Substitutions in a minibinder against a conserved Clostridium protein

The target was a conserved protein from Clostridium, possibly a single domain of it.

Target sequence: MVIENLMKTKLGDSKKSNYFYRLIKNNLDIICRWDIVQIQSYGIEIERQDIFNEKLVDICRDCVKNISPDRYKVHNLLRLLYTKEVSPIHLVDIIGDYVDDYAMDFDKQIKTMAY

Starting binder sequence: SKPSKEEAIELIEEAIRVLFEEYPKEYGIILRALEKALEEGGMDEELIEAAMMSPDEAYEYIMERYKDKPVAGQGALLVLGYVFEKLNQ

A model of the two together, with the target as the first chain:
């Protein structure tokens, strides 16, 4: 579910690129006594639409669904990606740099729910 | 009944391949933690040991072993869930 959407346009001579930076609300499935229990999590989607001579010529999109259970941390990351005009093709690599810190947030949530 | 050690290894390797090929976006953070635990060593031996237990025993074994890293423990449980389902066919 998209709960935040930021838009930025980059203009070139004959080319226009529309960037969309979306905060996505999701559920992460975890195993508790061999049953599935869900925890709320937040992810990011980036979409780029390329327009050449007033014609849409390409759409590039990528998404990382489960970044953190902390909406504020994911929102701050979204704003950083928006400010730096990060392309969808770099999203997964950039999130990879933060994964260890975000695993700790999920660790805390799972301890509260399963232990 | 219980699998041989070699059968357990085969099923664990199959489970890992399936999880990373078919569910990388659904379980992304969990699979990242699983990958890290396998690279650091130790989890592979724990998975083999747990695969030769009953499902209830394996669950408790993993939960105790990974109580300080429950995201990695969830990765182990995904692998073992696949293994136990295959053994039950």
């Amino acid at each position: 579910m998209v709960i935040e959407n930021l838009m930025k346009t980059k203009l070139g001579d004959s080319k226009k690129s529309n960037y969309f930076y979306r905060l996505i609300k999701n559920n992460l499935d975890i195993i508790c006594r061999w049953d599935i229990v869900q925890i709320q999590s937040y992810g990011i989607e980036i979409e780029r639409q390329d327009i050449f001579n007033e014609k849409l010529v390409d759409i590039c999109r990528d998404c990382v669904k489960n970044i953190s259970p902390d909406r504020y941390k994911v929102h701050n990351l979204l704003r950083l990606l928006y400010t730096k005009e990060v392309s969808p093709i770099h999203l997964v690599d950039i999130i990879g740099d933060y994964v260890d810190d975000y695993a700790m947030d999920f660790d805390k949530q799972i301890k509260t729910m399963a232990y | 009944s219980k699998p041989s050690k070699e059968e357990a290894i085969e099923l664990i390797e199959e489970a890992i391949r399936v999880l990373f090929e078919e569910y990388p976006k659904e379980y992304g953070i969990i699979l990242r933690a699983l990958e890290k635990a396998l690279e650091e060593g130790g989890m592979d031996e724990e998975l083999i040991e747990a695969a030769m237990m009953s499902p209830d025993e394996a669950y408790e074994y993993i939960m105790e072993r990974y109580k300080d890293k429950p995201v990695a423990g969830q990765g182990a449980l995904l692998v073992l869930g696949y293994v136990f389902e295959k053994l039950n066919q």

All structures and binding outcomes described here were computed predictions, not experimental measurements.

The first candidate combined P24R and G28L and was superior to the starting design by the score. Neither original residue had made steady contact with the target. R24, in a loop, formed a salt bridge with target D62 and lay against V92, while binder L28, in helix 2, met target V64, V92 and I95. Covering this hydrophobic patch and pairing the charges could both have helped, but their effects were not separated. Both substitutions were carried forward.

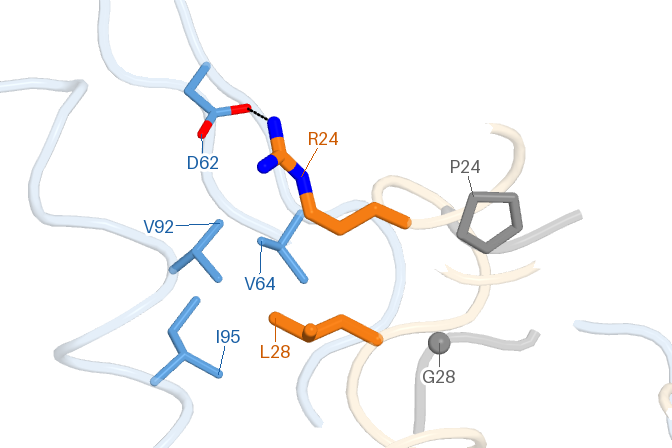
P24R and G28L are shown with target D62, V64, V92 and I95, with old side chains in gray, new ones in orange and target residues in blue. In every panel, a dashed line is a polar contact in that particular model; the discussion ignores those that don't recur across predictions.

E39K, in helix 2, was predicted to be tolerated, without gain, and was not kept. Neither side chain engaged the target steadily, which probably explained the indifference to charge reversal.

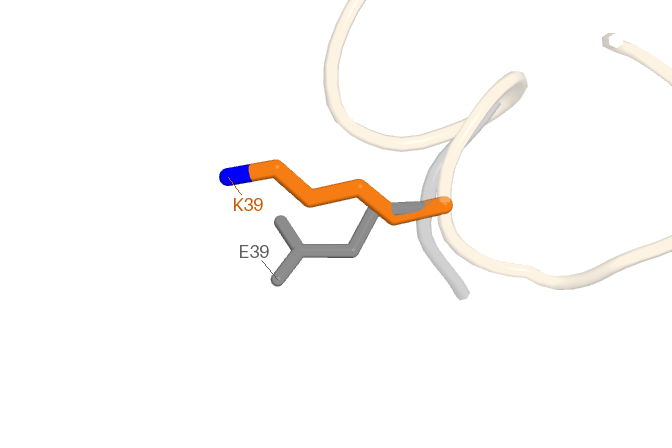
E39K is shown, with no target residue near enough to draw.

With I29P, also in helix 2, the candidate was superior by the score and became the best design so far. Isoleucine had rested against target I67, Y102, A103 and F106; proline kept F106 and otherwise met N66 and V99. Nearby, binder K25 took over from R24 in the salt bridge to target D62. A compact, rigid ring may have suited this hydrophobic surface, and proline is more easily accommodated near the start of a helix than in its middle.

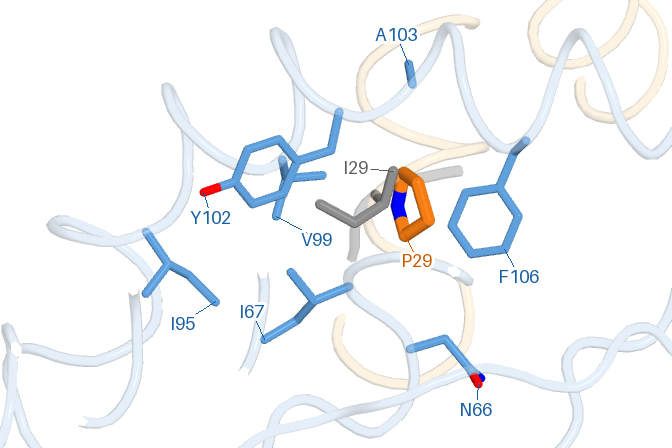
I29P is shown with target N66, I67, V99, Y102, A103 and F106.

Q74F, in helix 5, was predicted to be severely damaging. Phenylalanine still touched target I30 and I31, but lost the glutamine's contact with I110 and its hydrogen bond to the I31 backbone. This target strand apparently needed a polar partner as well as nonpolar cover, and Q74 was retained.

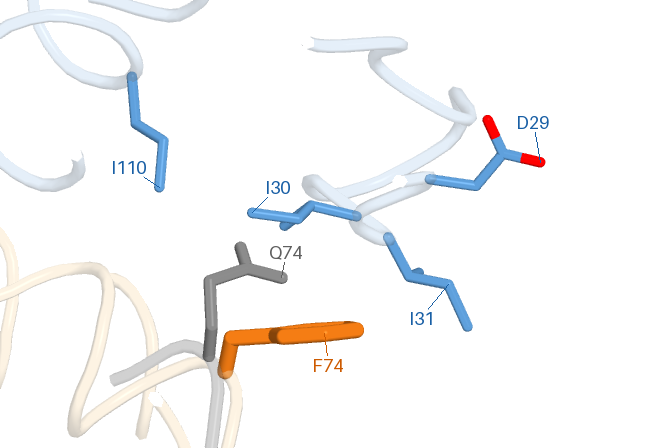
Q74F is shown with target D29, I30, I31 and I110.

The candidate carrying E35Q, in helix 2, was superior by the score, and the substitution was adopted. It removed a negative charge, but neither residue had a steady partner on the target, so the contacts did not explain the gain.

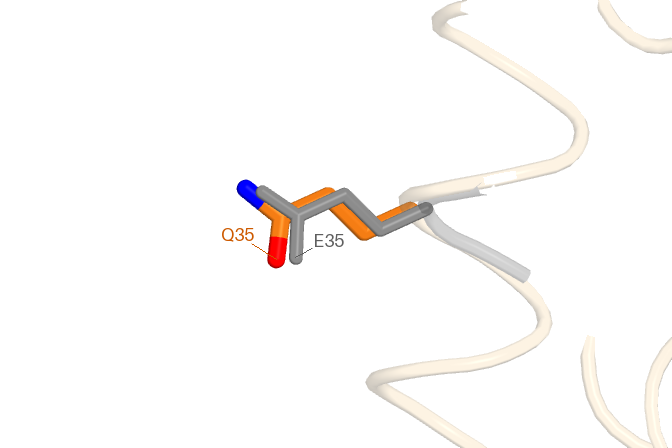
E35Q is shown, with no target residue within drawing range.

L80M, in helix 5, was far inferior by the score and was discarded. Both side chains only grazed target W34. Elsewhere, binder Y27 lost contact with target D29, and binder R32 lost its hydrogen bond to target G96 and its contact with V99. These losses may have mattered, although no local cause was evident.

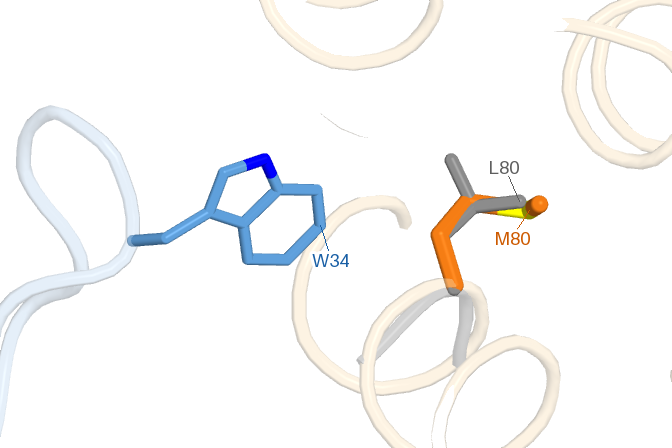
L80M is shown with target W34.

The substitution P55M, in helix 4, was predicted to be highly damaging and was rejected. Proline had lain against target W34 and hydrogen-bonded to it through the binder backbone, contacts that had lapsed in the first candidate but since returned. Methionine held no steady contact, suggesting that a long, flexible chain could not replace the ring's fit against tryptophan.

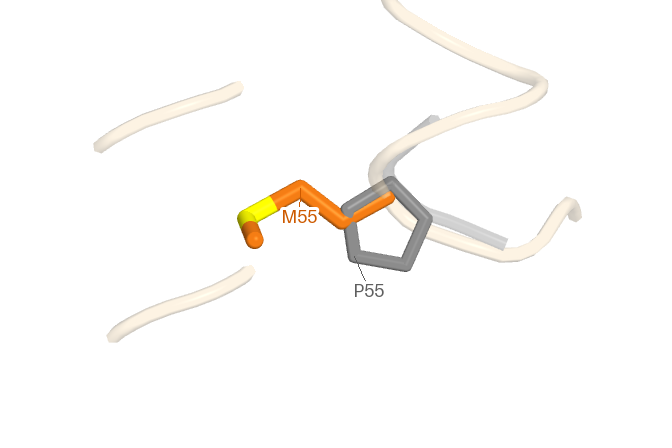
P55M is shown with the old binder laid onto the new pose and no target residue near enough to draw.

I30N, in helix 2, gave a candidate much inferior by the score to the best design so far. The binder's isoleucine had nestled against target L28, which asparagine scarcely reached. A polar amide was presumably a poor partner for leucine, and isoleucine stayed.

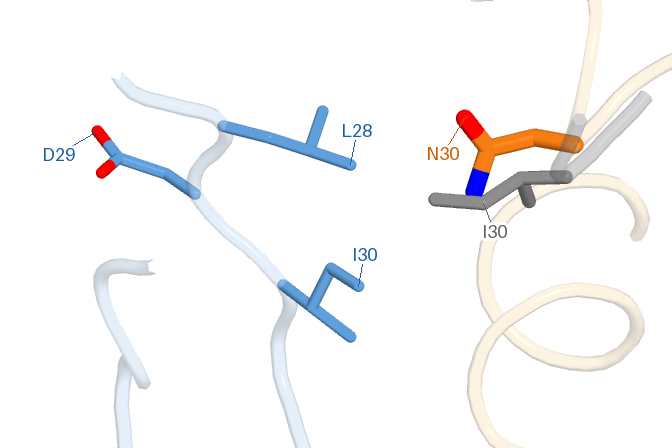
Binder I30N is shown with target L28, D29 and I30.

For L77W, in helix 5, the predicted effect was strongly damaging. Leucine had bridged target I31 and W34, whereas tryptophan only brushed I31, and the binder shifted on the target. The indole was probably too bulky for the space, and the substitution was dropped.

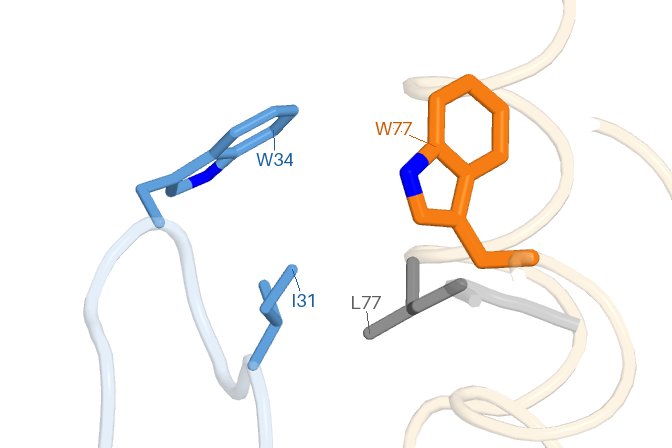
L77W is shown with target I31 and W34.

Y66R, in helix 4, was about equivalent by the score and was not adopted. Tyrosine and arginine each made only marginal contact with target Y115, consistent with a permissive position at the rim of the interface.

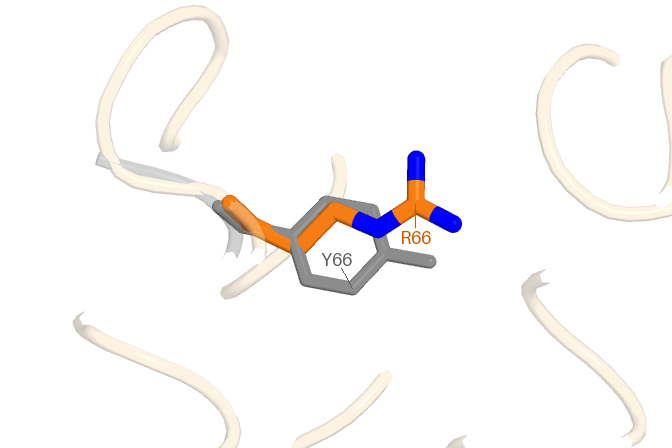
Y66R is shown, with no target residue close enough to include.

Y59M, in the same helix, was predicted to be very damaging and was set aside. Tyrosine had covered target C32, R33 and W34 and hydrogen-bonded to the R33 backbone. Methionine touched I31 and R33 without that bond. The loss of the broad ring, the hydroxyl or both likely accounted for the decline.

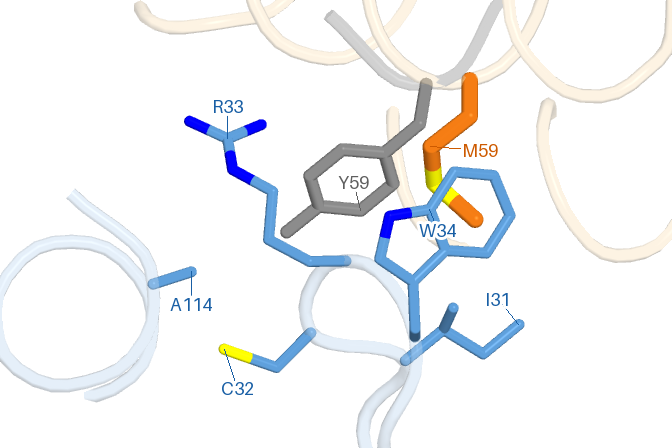
Y59M is shown with target I31, C32, R33, W34 and A114.

The next candidate paired Y27D with R32I in helix 2 and was far inferior by the score. Tyrosine had leaned on target L28 and D29; aspartate made no steady contact and may have been repelled by D29. Arginine had stretched along target G96, V99 and D100, with a hydrogen bond to the G96 backbone and a salt bridge to D100, whereas isoleucine reached only V99. Either substitution could have been responsible, and neither was kept.

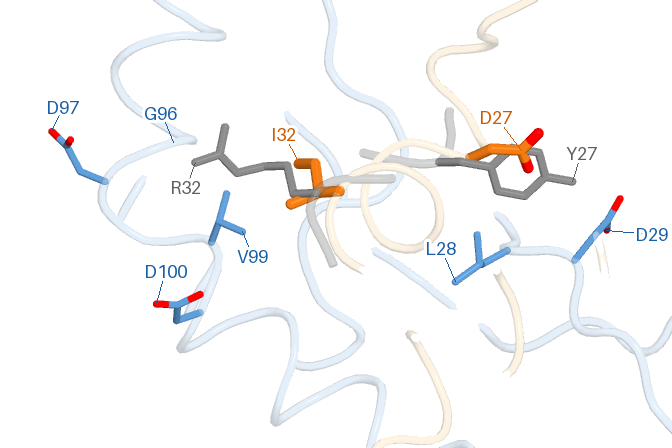
Y27D and R32I are shown with target L28, D29, G96, V99 and D100.

V71T, in helix 5, was predicted to be tolerated but brought no advantage, so valine remained. Threonine preserved the backbone hydrogen bond to target D107 and exchanged valine's packing against F106 and D107 for further hydrogen bonds to D107. The polar gains seemed to offset the nonpolar losses.

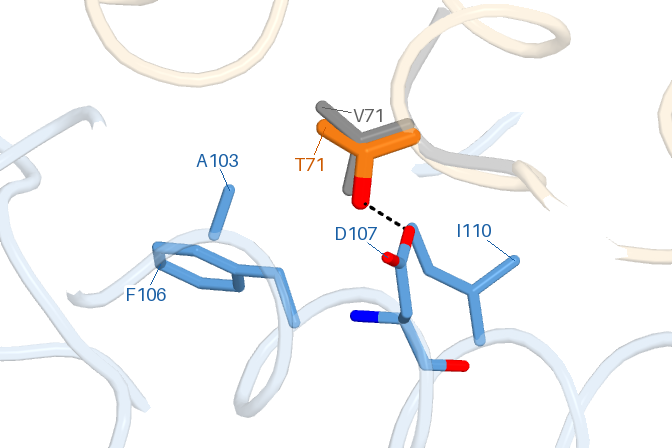
V71T is shown with target A103, F106, D107 and I110.

Together, D68K in a loop and L77Q in helix 5 were predicted to be severely damaging, and both were discarded. Position 68 only skimmed target K111 with either side chain. Glutamine at 77 kept target I31 but lost W34, as tryptophan had. This made L77Q the likelier cause, although it was not tested alone.

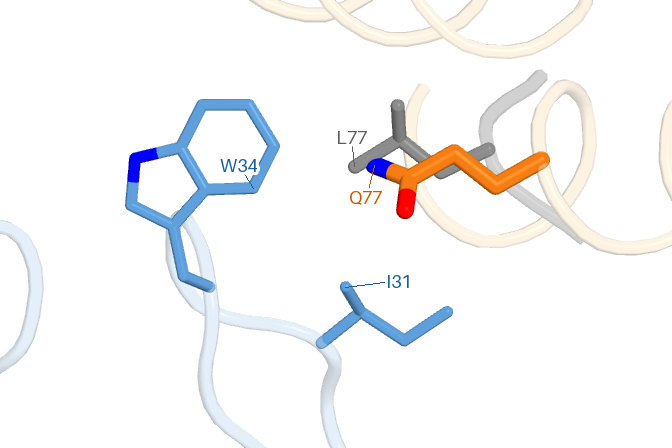
L77Q is shown with target I31 and W34.

K36R, in helix 2, left the score essentially unchanged and was not carried forward. Arginine lost the lysine's close packing against target D100 but preserved the salt bridge, suggesting that either positive side chain could serve.

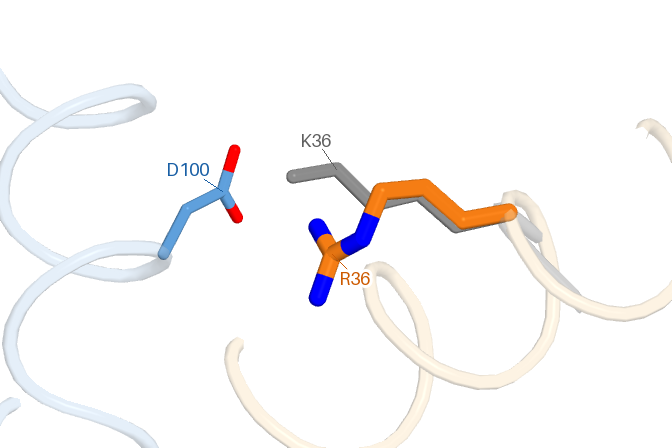
K36R is shown with target D100.

P29I, which restored the starting residue in helix 2, was greatly inferior by the score and was rejected. Isoleucine regained target I67, Y102 and A103 at the expense of N66 and V99, and the salt bridge to target D62 passed from binder K25 back to R24. This mirrored the earlier exchange and supported the inference that proline helped to position the neighboring loop.

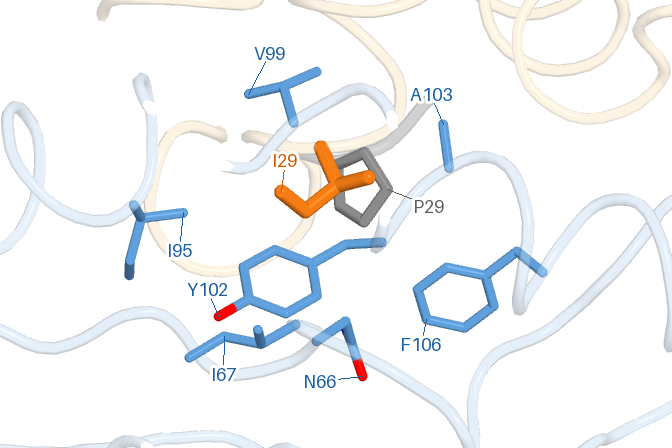
P29I is shown with target N66, I67, V99, Y102, A103 and F106.

The best design overall carried P24R, G28L, I29P and E35Q. It was far superior to the starting design by the score, and its interface was predicted with confidence.

Final binder sequence: SKPSKEEAIELIEEAIRVLFEEYRKEYLPILRALQKALEEGGMDEELIEAAMMSPDEAYEYIMERYKDKPVAGQGALLVLGYVFEKLNQ

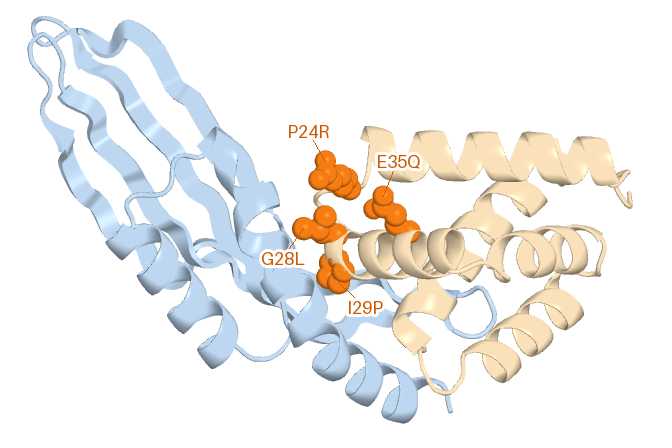
The final complex is shown with the target in pale blue, the binder in pale orange and the side chains that differ from the start as orange spheres.

The predictions favored a binder that combined closely fitted hydrophobic side chains with hydrogen bonds to the target backbone. In and around helix 2, this meant proline at 29 against target V99 and F106, isoleucine at 30 against target L28, and leucine at 28 against target V64 and V92, the last tested only together with R24. Binder Y27 covered target L28 and D29, while positive side chains met the target's acids, K25 at D62 and both R32 and lysine or arginine at 36 at D100. Along target I31 to W34, the preferred binder residues were a compact P55, a medium-sized aliphatic L77, and Y59 and Q74 with their hydrogen bonds to the backbone.

Binder positions 39, 66 and 71 accepted the substitutions tried, while glutamine at 35 and leucine at 80 were preferred for unclear reasons. The predictions argued against replacing hydrogen-bonding side chains at the interface with nonpolar ones, placing polar residues on hydrophobic patches without compensating bonds, adding bulk at position 77, and giving up contact with target W34.